Student: How does a nanobody grip a site where greasy and aromatic side chains on strands lie beside loops rich in polar groups and prolines? The target is a DUF2141 domain-containing protein from Burkholderiales.

Target sequence: MNPGLTLRTLAPTLLLLSFGHVVQAQVCAQVEVQGLTIGQGMLMIASYADEASFRKSPVATLKVEPTTETLQVQVCGFTGRAAAFTIYQDLNGNGTLDTNPFGVPIEPWGASGKPSALAPPTWGTTQVPLDGSTVVVKLIK

Starting nanobody: EVQLVESGGGVVQPGGSLRLSCVASRIDIDMHSMAWYRQTPGNQRDWLATINFLGFLKYADSVKGRFTVSRDNAKNTVYLQMNSLRPEDTALYYCRDNNRGYWGQGTLVTVSS

A model of the two together, with the target as the first chain:
Amino acid sequence: MNPGLTLRTLAPTLLLLSFGHVVQAQVCAQVEVQGLTIGQGMLMIASYADEASFRKSPVATLKVEPTTETLQVQVCGFTGRAAAFTIYQDLNGNGTLDTNPFGVPIEPWGASGKPSALAPPTWGTTQVPLDGSTVVVKLIK
Amino acid sequence: EVQLVESGGGVVQPGGSLRLSCVASRIDIDMHSMAWYRQTPGNQRDWLATINFLGFLKYADSVKGRFTVSRDNAKNTVYLQMNSLRPEDTALYYCRDNNRGYWGQGTLVTVSS
Repeated sequence: MNPGLTLRTLAPTLLLLSFGHVVQAQVCAQVEVQGLTIGQGMLMIASYADEASFRKSPVATLKVEPTTETLQVQVCGFTGRAAAFTIYQDLNGNGTLDTNPFGVPIEPWGASGKPSALAPPTWGTTQVPLDGSTVVVKLIK
Repeated sequence: EVQLVESGGGVVQPGGSLRLSCVASRIDIDMHSMAWYRQTPGNQRDWLATINFLGFLKYADSVKGRFTVSRDNAKNTVYLQMNSLRPEDTALYYCRDNNRGYWGQGTLVTVSS
């Protein structure tokens, strides 16, 4: 073993930190989706970075196989301090959220934060902090 | 009475762009799935794009990559951005409220060859 290598390796690590001013770190969220119907269709996830984009222009969309009733999904691409997540389970694989004639979803859907089954998600009710804690989103059936 | 009013149609050269708008009145589209269709003479209406109330998008293969659907719920409005237009995109374009089955009167798009 060479004791001089451990001291010199610490110095290069500090130099790598000096390049942080040109690197835009993207923030990731850990999203725990609950209430999936195993093996049916696909889980669809949309994420939003701000109120102006909410339910208009997602930062990312994901399509995930529902292999368990509770699923952990990482969503990246955020540069701010808050995000919102909307989800549904596309049971018939048509790529759309099916609704009845009154606009009520007939496929399971959910949103982060404090959603209501009787009202559309708003940024205010859906946003959550990007603080490293797991974001729980429950499907409403 | 409920109305969906499309606008933004017109005459454009091939390769050009148009942005269509669909403004709803006397109905709130916030919780609704909204779609765009087009129709040529003698044919049924063809589905082009859908945006659901959660913000998920879907496109017909014929327009994917060229057309973008979007919404602004604060303005009760749905948009269709059409890029790289071709003569075969010439049609009457309709907005639809999928939840209630309402249709607009349409806006004509002509792409000259």

Tutor: It has to cover nonpolar surface while finding partners for the polar groups it takes away from water. The structures and binding changes here are all computed, and none is confirmed by experiment. Numbering is sequential along each chain, and mutations always refer to the binder. Each variant is compared with the parent, the best design so far.

Student: What does Asp30→Glu/Phe56→Arg do?

Tutor: It is predicted to bind worse. In the parent, Asp30 of CDR1 forms a salt bridge with target Arg55, and Phe56 of CDR2 rests on target Met44, Ile45, Ala46, Thr86 and Tyr88. A charge probably suits that largely nonpolar patch poorly, but the variant cannot be placed reliably, so its contacts are unknown.

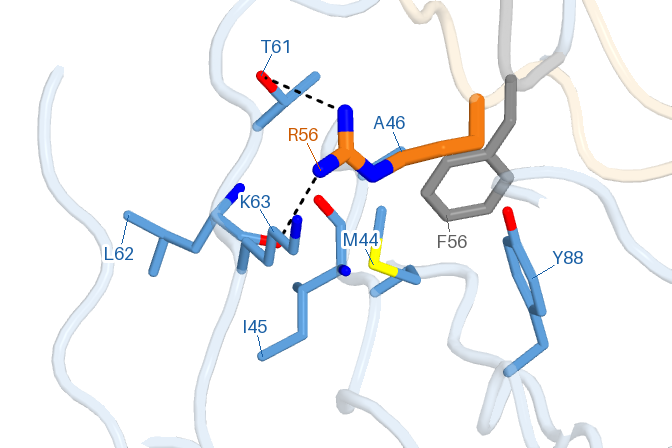
Phe56→Arg near target Met44, Ala46 and Tyr88, with the old side chain gray, the new one orange and target residues blue. Throughout, dashed lines are the polar contacts of just the one model drawn; the text counts only contacts that most of the models share.

Student: And Asn52→Thr/Phe56→Tyr/Asn99→Phe?

Tutor: Predicted binding is worse, with no dependable pose. The parent's Asn52 touches target Leu97, and its Asn99, in CDR3, hydrogen-bonds to target Thr99. A phenylalanine side chain cannot make such a bond, and tyrosine at 56 may bury an unpaired hydroxyl.

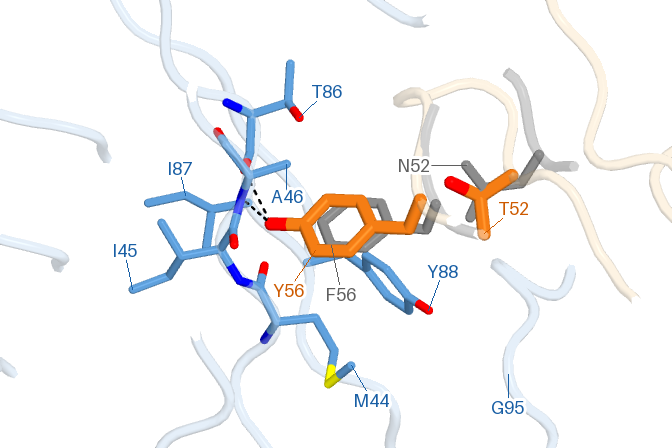
Phe56→Tyr and Asn52→Thr with target Met44, Thr86 and Tyr88.

Student: What about Phe53→Tyr/Phe56→Ile?

Tutor: This too is predicted to bind worse, and its placement is uncertain. Binder Phe53 lies against target Leu97, Pro105, Trp109 and Pro121, where a hydroxyl may be unwelcome. Isoleucine keeps position 56 greasy but lacks the ring's broad face.

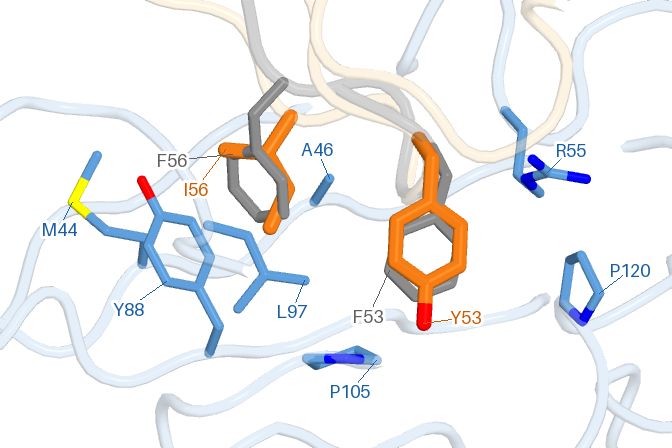
Phe56→Ile and Phe53→Tyr with target Met44, Tyr88, Leu97 and Pro105.

Student: How does Asp30→Asn/Phe53→Ile/Leu54→Phe fare?

Tutor: It is predicted to bind better and becomes the parent. Asn30 trades the salt bridge to target Arg55 for a hydrogen bond, and Ile53 retains only target Leu97. Phe54 keeps leucine's backbone bond to target Tyr48 and its packing against Thr86, Tyr88 and Leu97, gives up other contacts and reaches Arg55. Binder Asn52 also gains a hydrogen bond to target Tyr88. A ring may fit better at 54 than at 53, though no mutation is isolated.

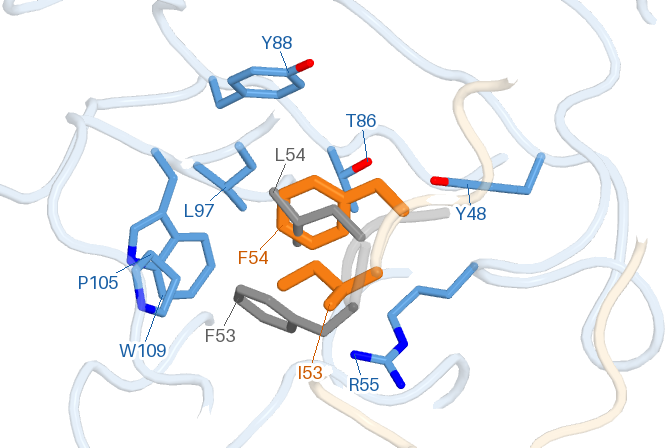
Leu54→Phe and Phe53→Ile with target Tyr48, Arg55, Tyr88 and Leu97.

Student: What happens with Met31→Leu/Ile53→His/Phe54→Leu?

Tutor: The prediction is far worse binding, without a trustworthy pose. The parent's Met31 lies against target Gly103 and Pro120. Branching there, a polar histidine beside target Leu97 and the loss of the ring at 54 could each loosen the fit.

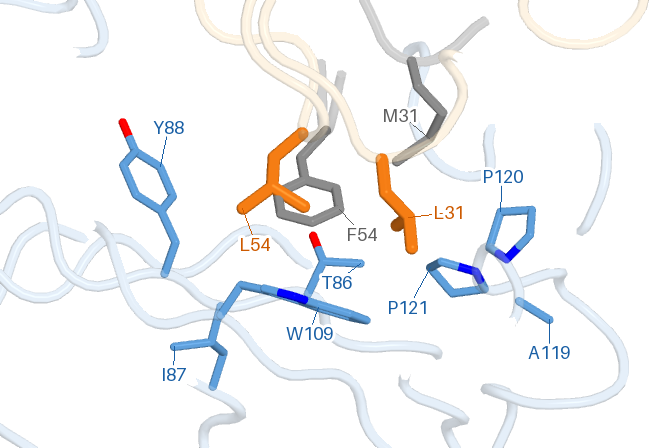
Phe54→Leu and Met31→Leu with target Tyr88, Trp109 and Pro120.

Student: And Gly55→Pro/Phe56→Ile?

Tutor: That pair is predicted to bind far worse. Binder Gly55 only grazes target Arg55, Lys56 and Pro58. No clear pose emerges, but proline may force an unsuitable backbone shape while isoleucine removes the neighbouring ring from the target's strands.

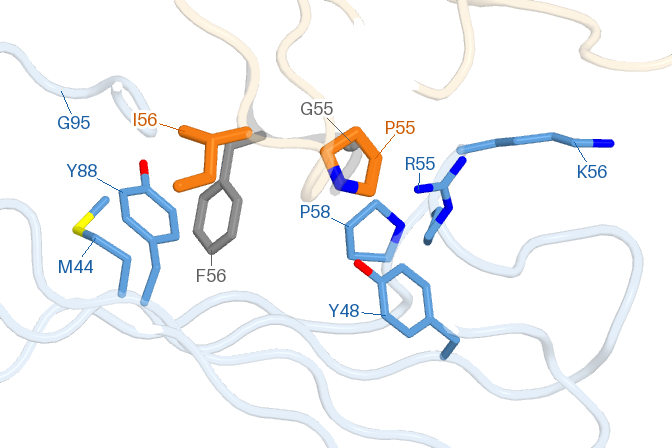
Phe56→Ile and Gly55→Pro, overlaid on the parent's pose, with target Met44, Tyr48 and Pro58.

Student: What of Asn52→Ile/Phe54→Arg?

Tutor: Far worse binding is expected, and the new contacts are unresolved. Isoleucine cannot reproduce asparagine's hydrogen bond to target Tyr88. Arginine would bring a positive charge near target Arg55 and the nonpolar Leu97, plausibly a poor match for both.

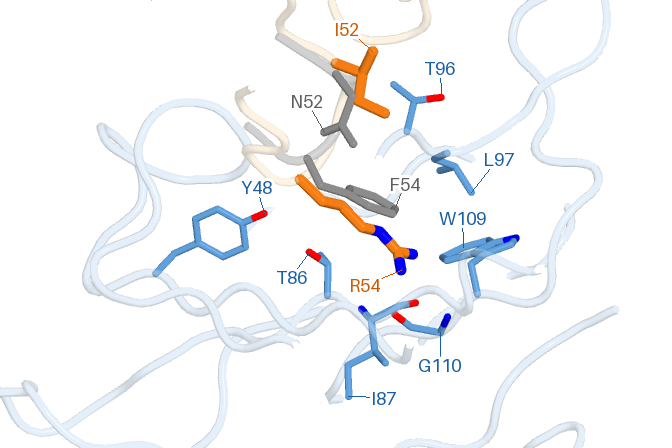
Phe54→Arg and Asn52→Ile, overlaid on the parent's pose, with target Tyr48, Leu97 and Trp109.

Student: How about Asn30→Gly/Met31→Tyr/Phe54→Leu?

Tutor: It is predicted to bind worse, with no settled position on the target. Glycine removes the side chain that bonds to target Arg55, tyrosine adds bulk near target Pro120, and leucine offers less surface than phenylalanine. Any of these might contribute.

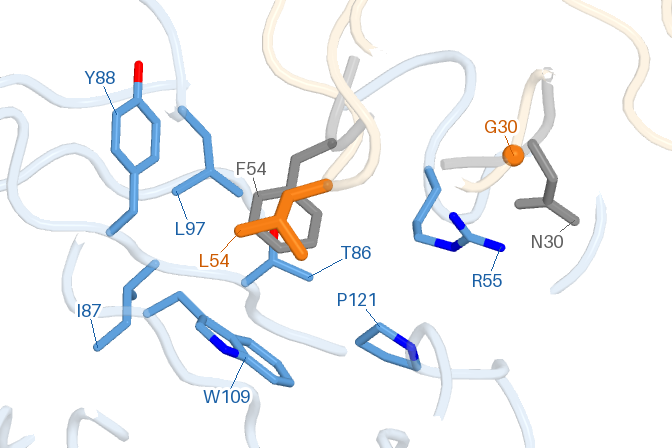
Phe54→Leu and Asn30→Gly with target Arg55, Tyr88 and Leu97.

Student: What comes of Phe54→Tyr/Gly55→Ser?

Tutor: Modelled binding is far worse. Each mutation adds a hydroxyl, one on the ring beside target Thr86 and Leu97, the other near target Pro58. Burying the tyrosine's tip may be costly, but without a reliable pose the size of the loss is unexplained.

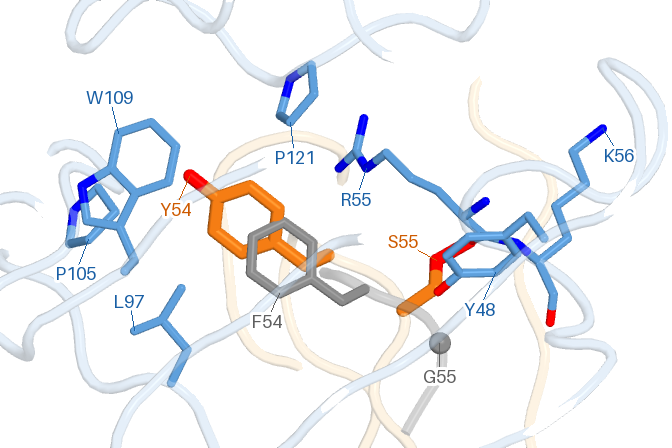
Phe54→Tyr and Gly55→Ser with target Tyr48, Arg55, Leu97 and Trp109.

Student: And Thr50→Tyr/Arg100→Gly?

Tutor: This variant is predicted to bind far worse and has no credible placement. The parent's Thr50 just brushes target Thr96, and its Arg100 leans on target Pro101. Tyrosine may be too large for the gap, while glycine gives up side-chain packing and could loosen CDR3.

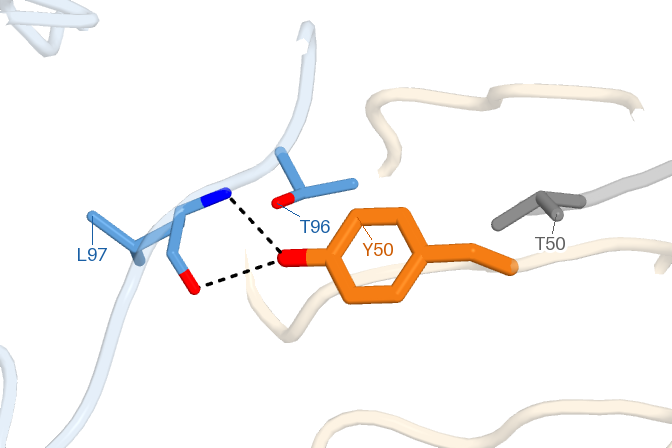
Thr50→Tyr with target Thr96 and Leu97.

Student: What does Ile53→Phe/Phe56→Glu/Lys58→Phe give?

Tutor: Far worse predicted binding, with the geometry in doubt. Glutamate would put a charge on the target patch around Met44 and Ala46, probably at a high cost in lost hydration. Replacing Lys58 also removes the side chain that bonds to the backbone of target Asn94.

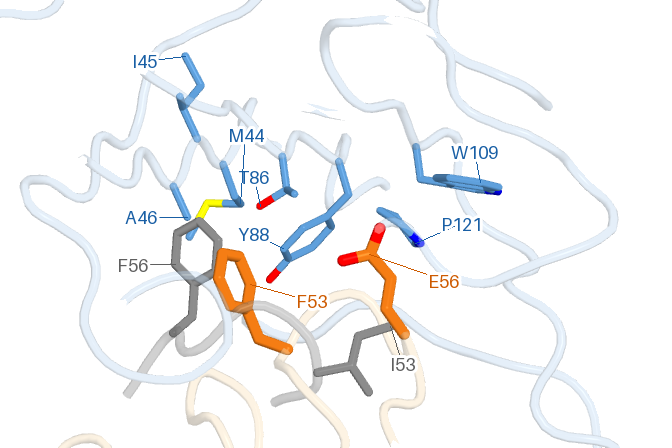
Ile53→Phe and Phe56→Glu with target Met44, Ala46, Tyr88 and Trp109.

Student: What about Asn52→Asp/Gly55→Thr?

Tutor: It is predicted to bind far better, and both mutations carry forward. Asp52 keeps the hydrogen bond to target Tyr88, adds one to the backbone of Leu97 and touches Thr96. Where glycine hardly reached the target, Thr55 hydrogen-bonds to target Tyr48 and nestles against Arg55, Lys56 and Pro58. Binder Phe54 also gains contact with target Pro121. The pair seems to satisfy polar groups around the binder's two rings, though their shares cannot be separated.

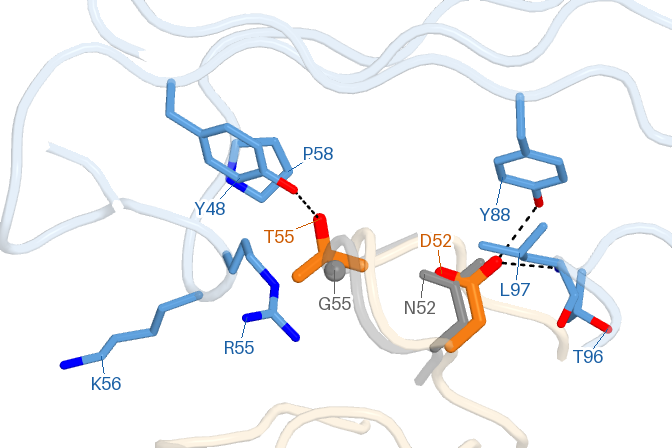
Gly55→Thr and Asn52→Asp with target Tyr48, Pro58, Tyr88 and Leu97.

Student: How does His32→Trp/Phe54→Leu/Phe56→Trp compare?

Tutor: It is expected to bind far worse than the new parent. Binder His32 only skims target Pro101, Phe102 and Gly103. Tryptophans at 32 and 56 may crowd the interface while leucine underfills the space at 54, but there is no firm pose to check this against.

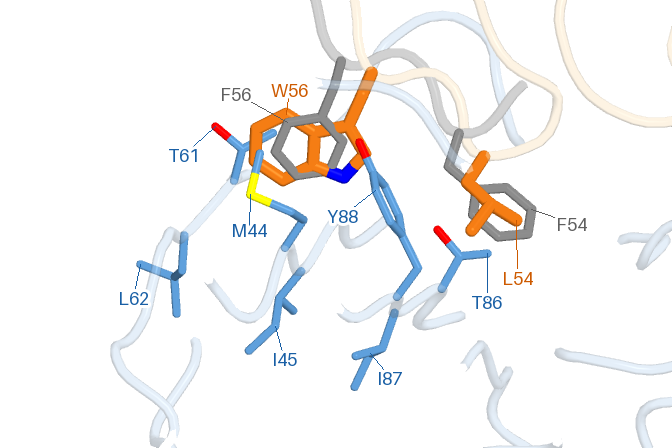
Phe54→Leu and Phe56→Trp with target Met44, Thr61, Thr86 and Tyr88.

Student: And Asp52→Asn/Phe54→Glu/Arg100→Tyr?

Tutor: Predicted binding is far worse, and the arrangement is unclear. Asparagine at 52 lacks the bond to target Leu97's backbone in the earlier parents, and glutamate would set a charge beside target Leu97 and Trp109. Both are plausible costs, while tyrosine's effect at target Pro101 is unknown.

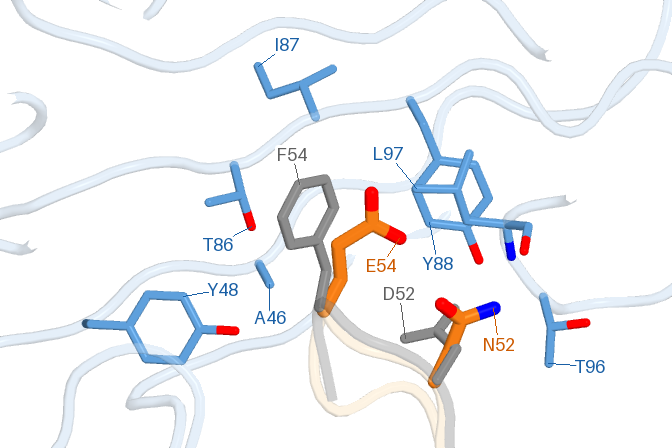
Phe54→Glu and Asp52→Asn, overlaid on the parent's pose, with target Tyr48, Tyr88 and Leu97.

Student: What happens with Asn30→Asp/Met31→Tyr?

Tutor: It is predicted to bind worse. Asp30 regains the salt bridge to target Arg55. Tyr31 hydrogen-bonds to that arginine and to the backbone of target Pro121, keeping methionine's packing on Pro120 but losing it on Gly103 and Pro121. These contacts do not readily explain the decline; perhaps the new bonds fail to repay the cost of shedding water.

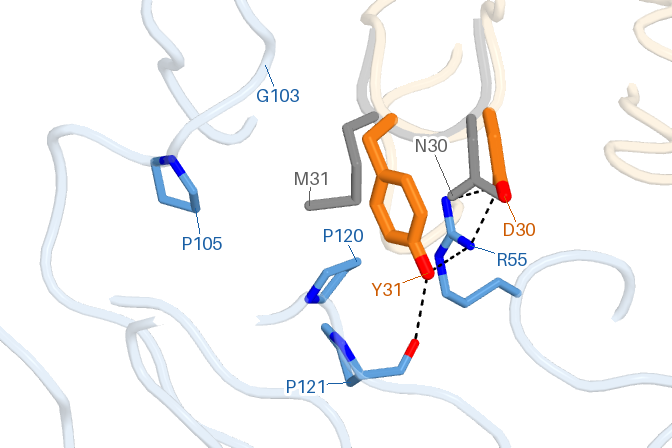
Met31→Tyr and Asn30→Asp with target Arg55, Gly103, Pro120 and Pro121.

Student: What of Phe54→Leu/Phe56→Lys?

Tutor: Far worse binding is predicted, with no convincing pose. Both rings that cover the target's strands are gone, and lysine would bring a charge toward target Met44 and Ile45. Lost nonpolar packing is the likely reason.

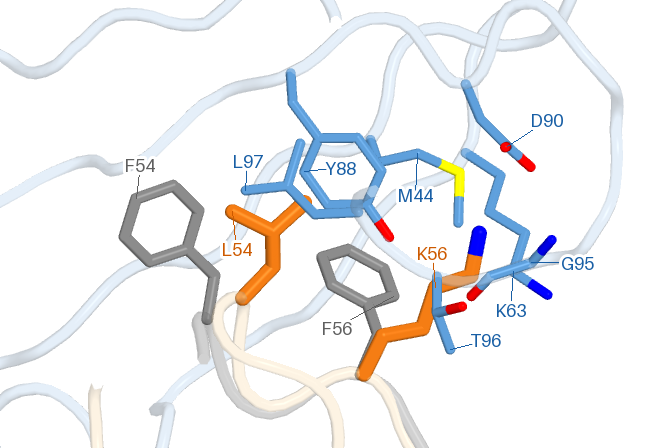
Phe54→Leu and Phe56→Lys, overlaid on the parent's pose, with target Met44, Tyr88 and Leu97.

Student: How about Asn30→Ser/Asn99→Ser?

Tutor: This one is predicted to bind better and takes over as parent. Ser30 keeps only the backbone bond to target Arg55. Ser99 gives up asparagine's contacts with target Asn100 and Pro101 but bonds to both the side chain and backbone of target Thr99, which also gains a backbone bond with binder Met31. Smaller side chains may let the binder settle closer to this loop.

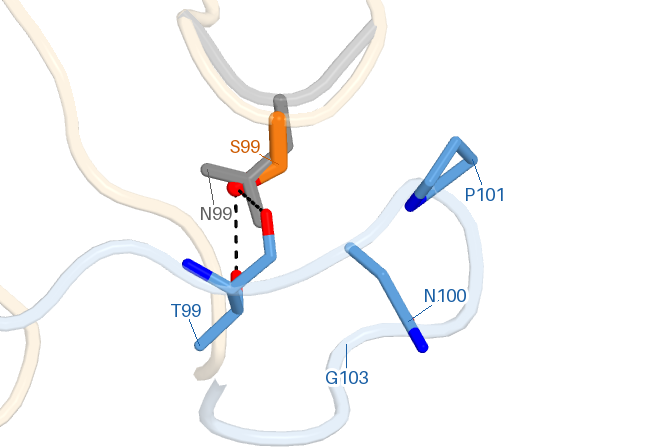
Asn99→Ser with target Thr99, Asn100 and Pro101.

Student: And Asp52→Tyr/Thr55→Tyr/Phe56→Val?

Tutor: It is predicted to bind far worse and cannot be positioned with confidence. Bulky tyrosines probably disrupt the bonds that the short side chains make to target Tyr88 and Tyr48, while valine would cover less of the patch around target Met44.

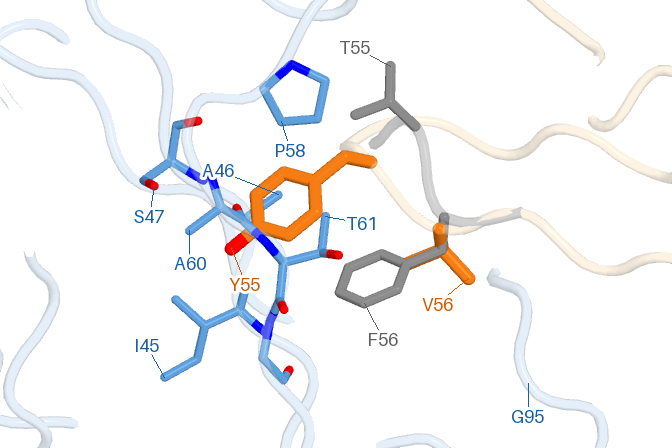
Phe56→Val and Thr55→Tyr, overlaid on the parent's pose, with target Ile45, Ala46, Pro58 and Thr61.

Student: Which design is best overall?

Tutor: The one carrying Asp30→Ser/Asn52→Asp/Phe53→Ile/Leu54→Phe/Gly55→Thr/Asn99→Ser. It is predicted to bind far better than the start, with a confidently modelled interface.

Its sequence: EVQLVESGGGVVQPGGSLRLSCVASRIDISMHSMAWYRQTPGNQRDWLATIDIFTFLKYADSVKGRFTVSRDNAKNTVYLQMNSLRPEDTALYYCRDNSRGYWGQGTLVTVSS

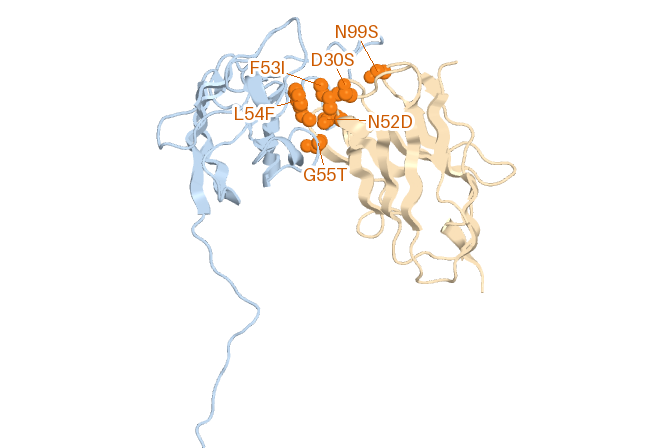
The final complex, with the target pale blue, the binder pale orange and side chains that differ from the start as orange spheres.

Student: So what does this target want from a binder?

Tutor: The predictions favor a nonpolar core in CDR2: Phe54 against target Leu97, Trp109 and Pro121, Phe56 over target Met44, Ile45, Ala46 and Tyr88, and Ile53 beside target Leu97. Around it they favor short polar side chains, with Asp52 bonding to target Tyr88 and the Leu97 backbone, Thr55 to target Tyr48, and Ser99 to target Thr99. Serine suffices at binder position 30, where a salt bridge appears unnecessary. Binder Met31, Lys58 and Arg100 add packing on the target's loops, and framework Asp72 pairs with target Lys56.

They disfavor variants with a charge at 54 or 56, other replacements of those two phenylalanines, or large rings at 31, 32, 50, 52 or 55. Since every variant combines mutations, these preferences for single positions remain inferences.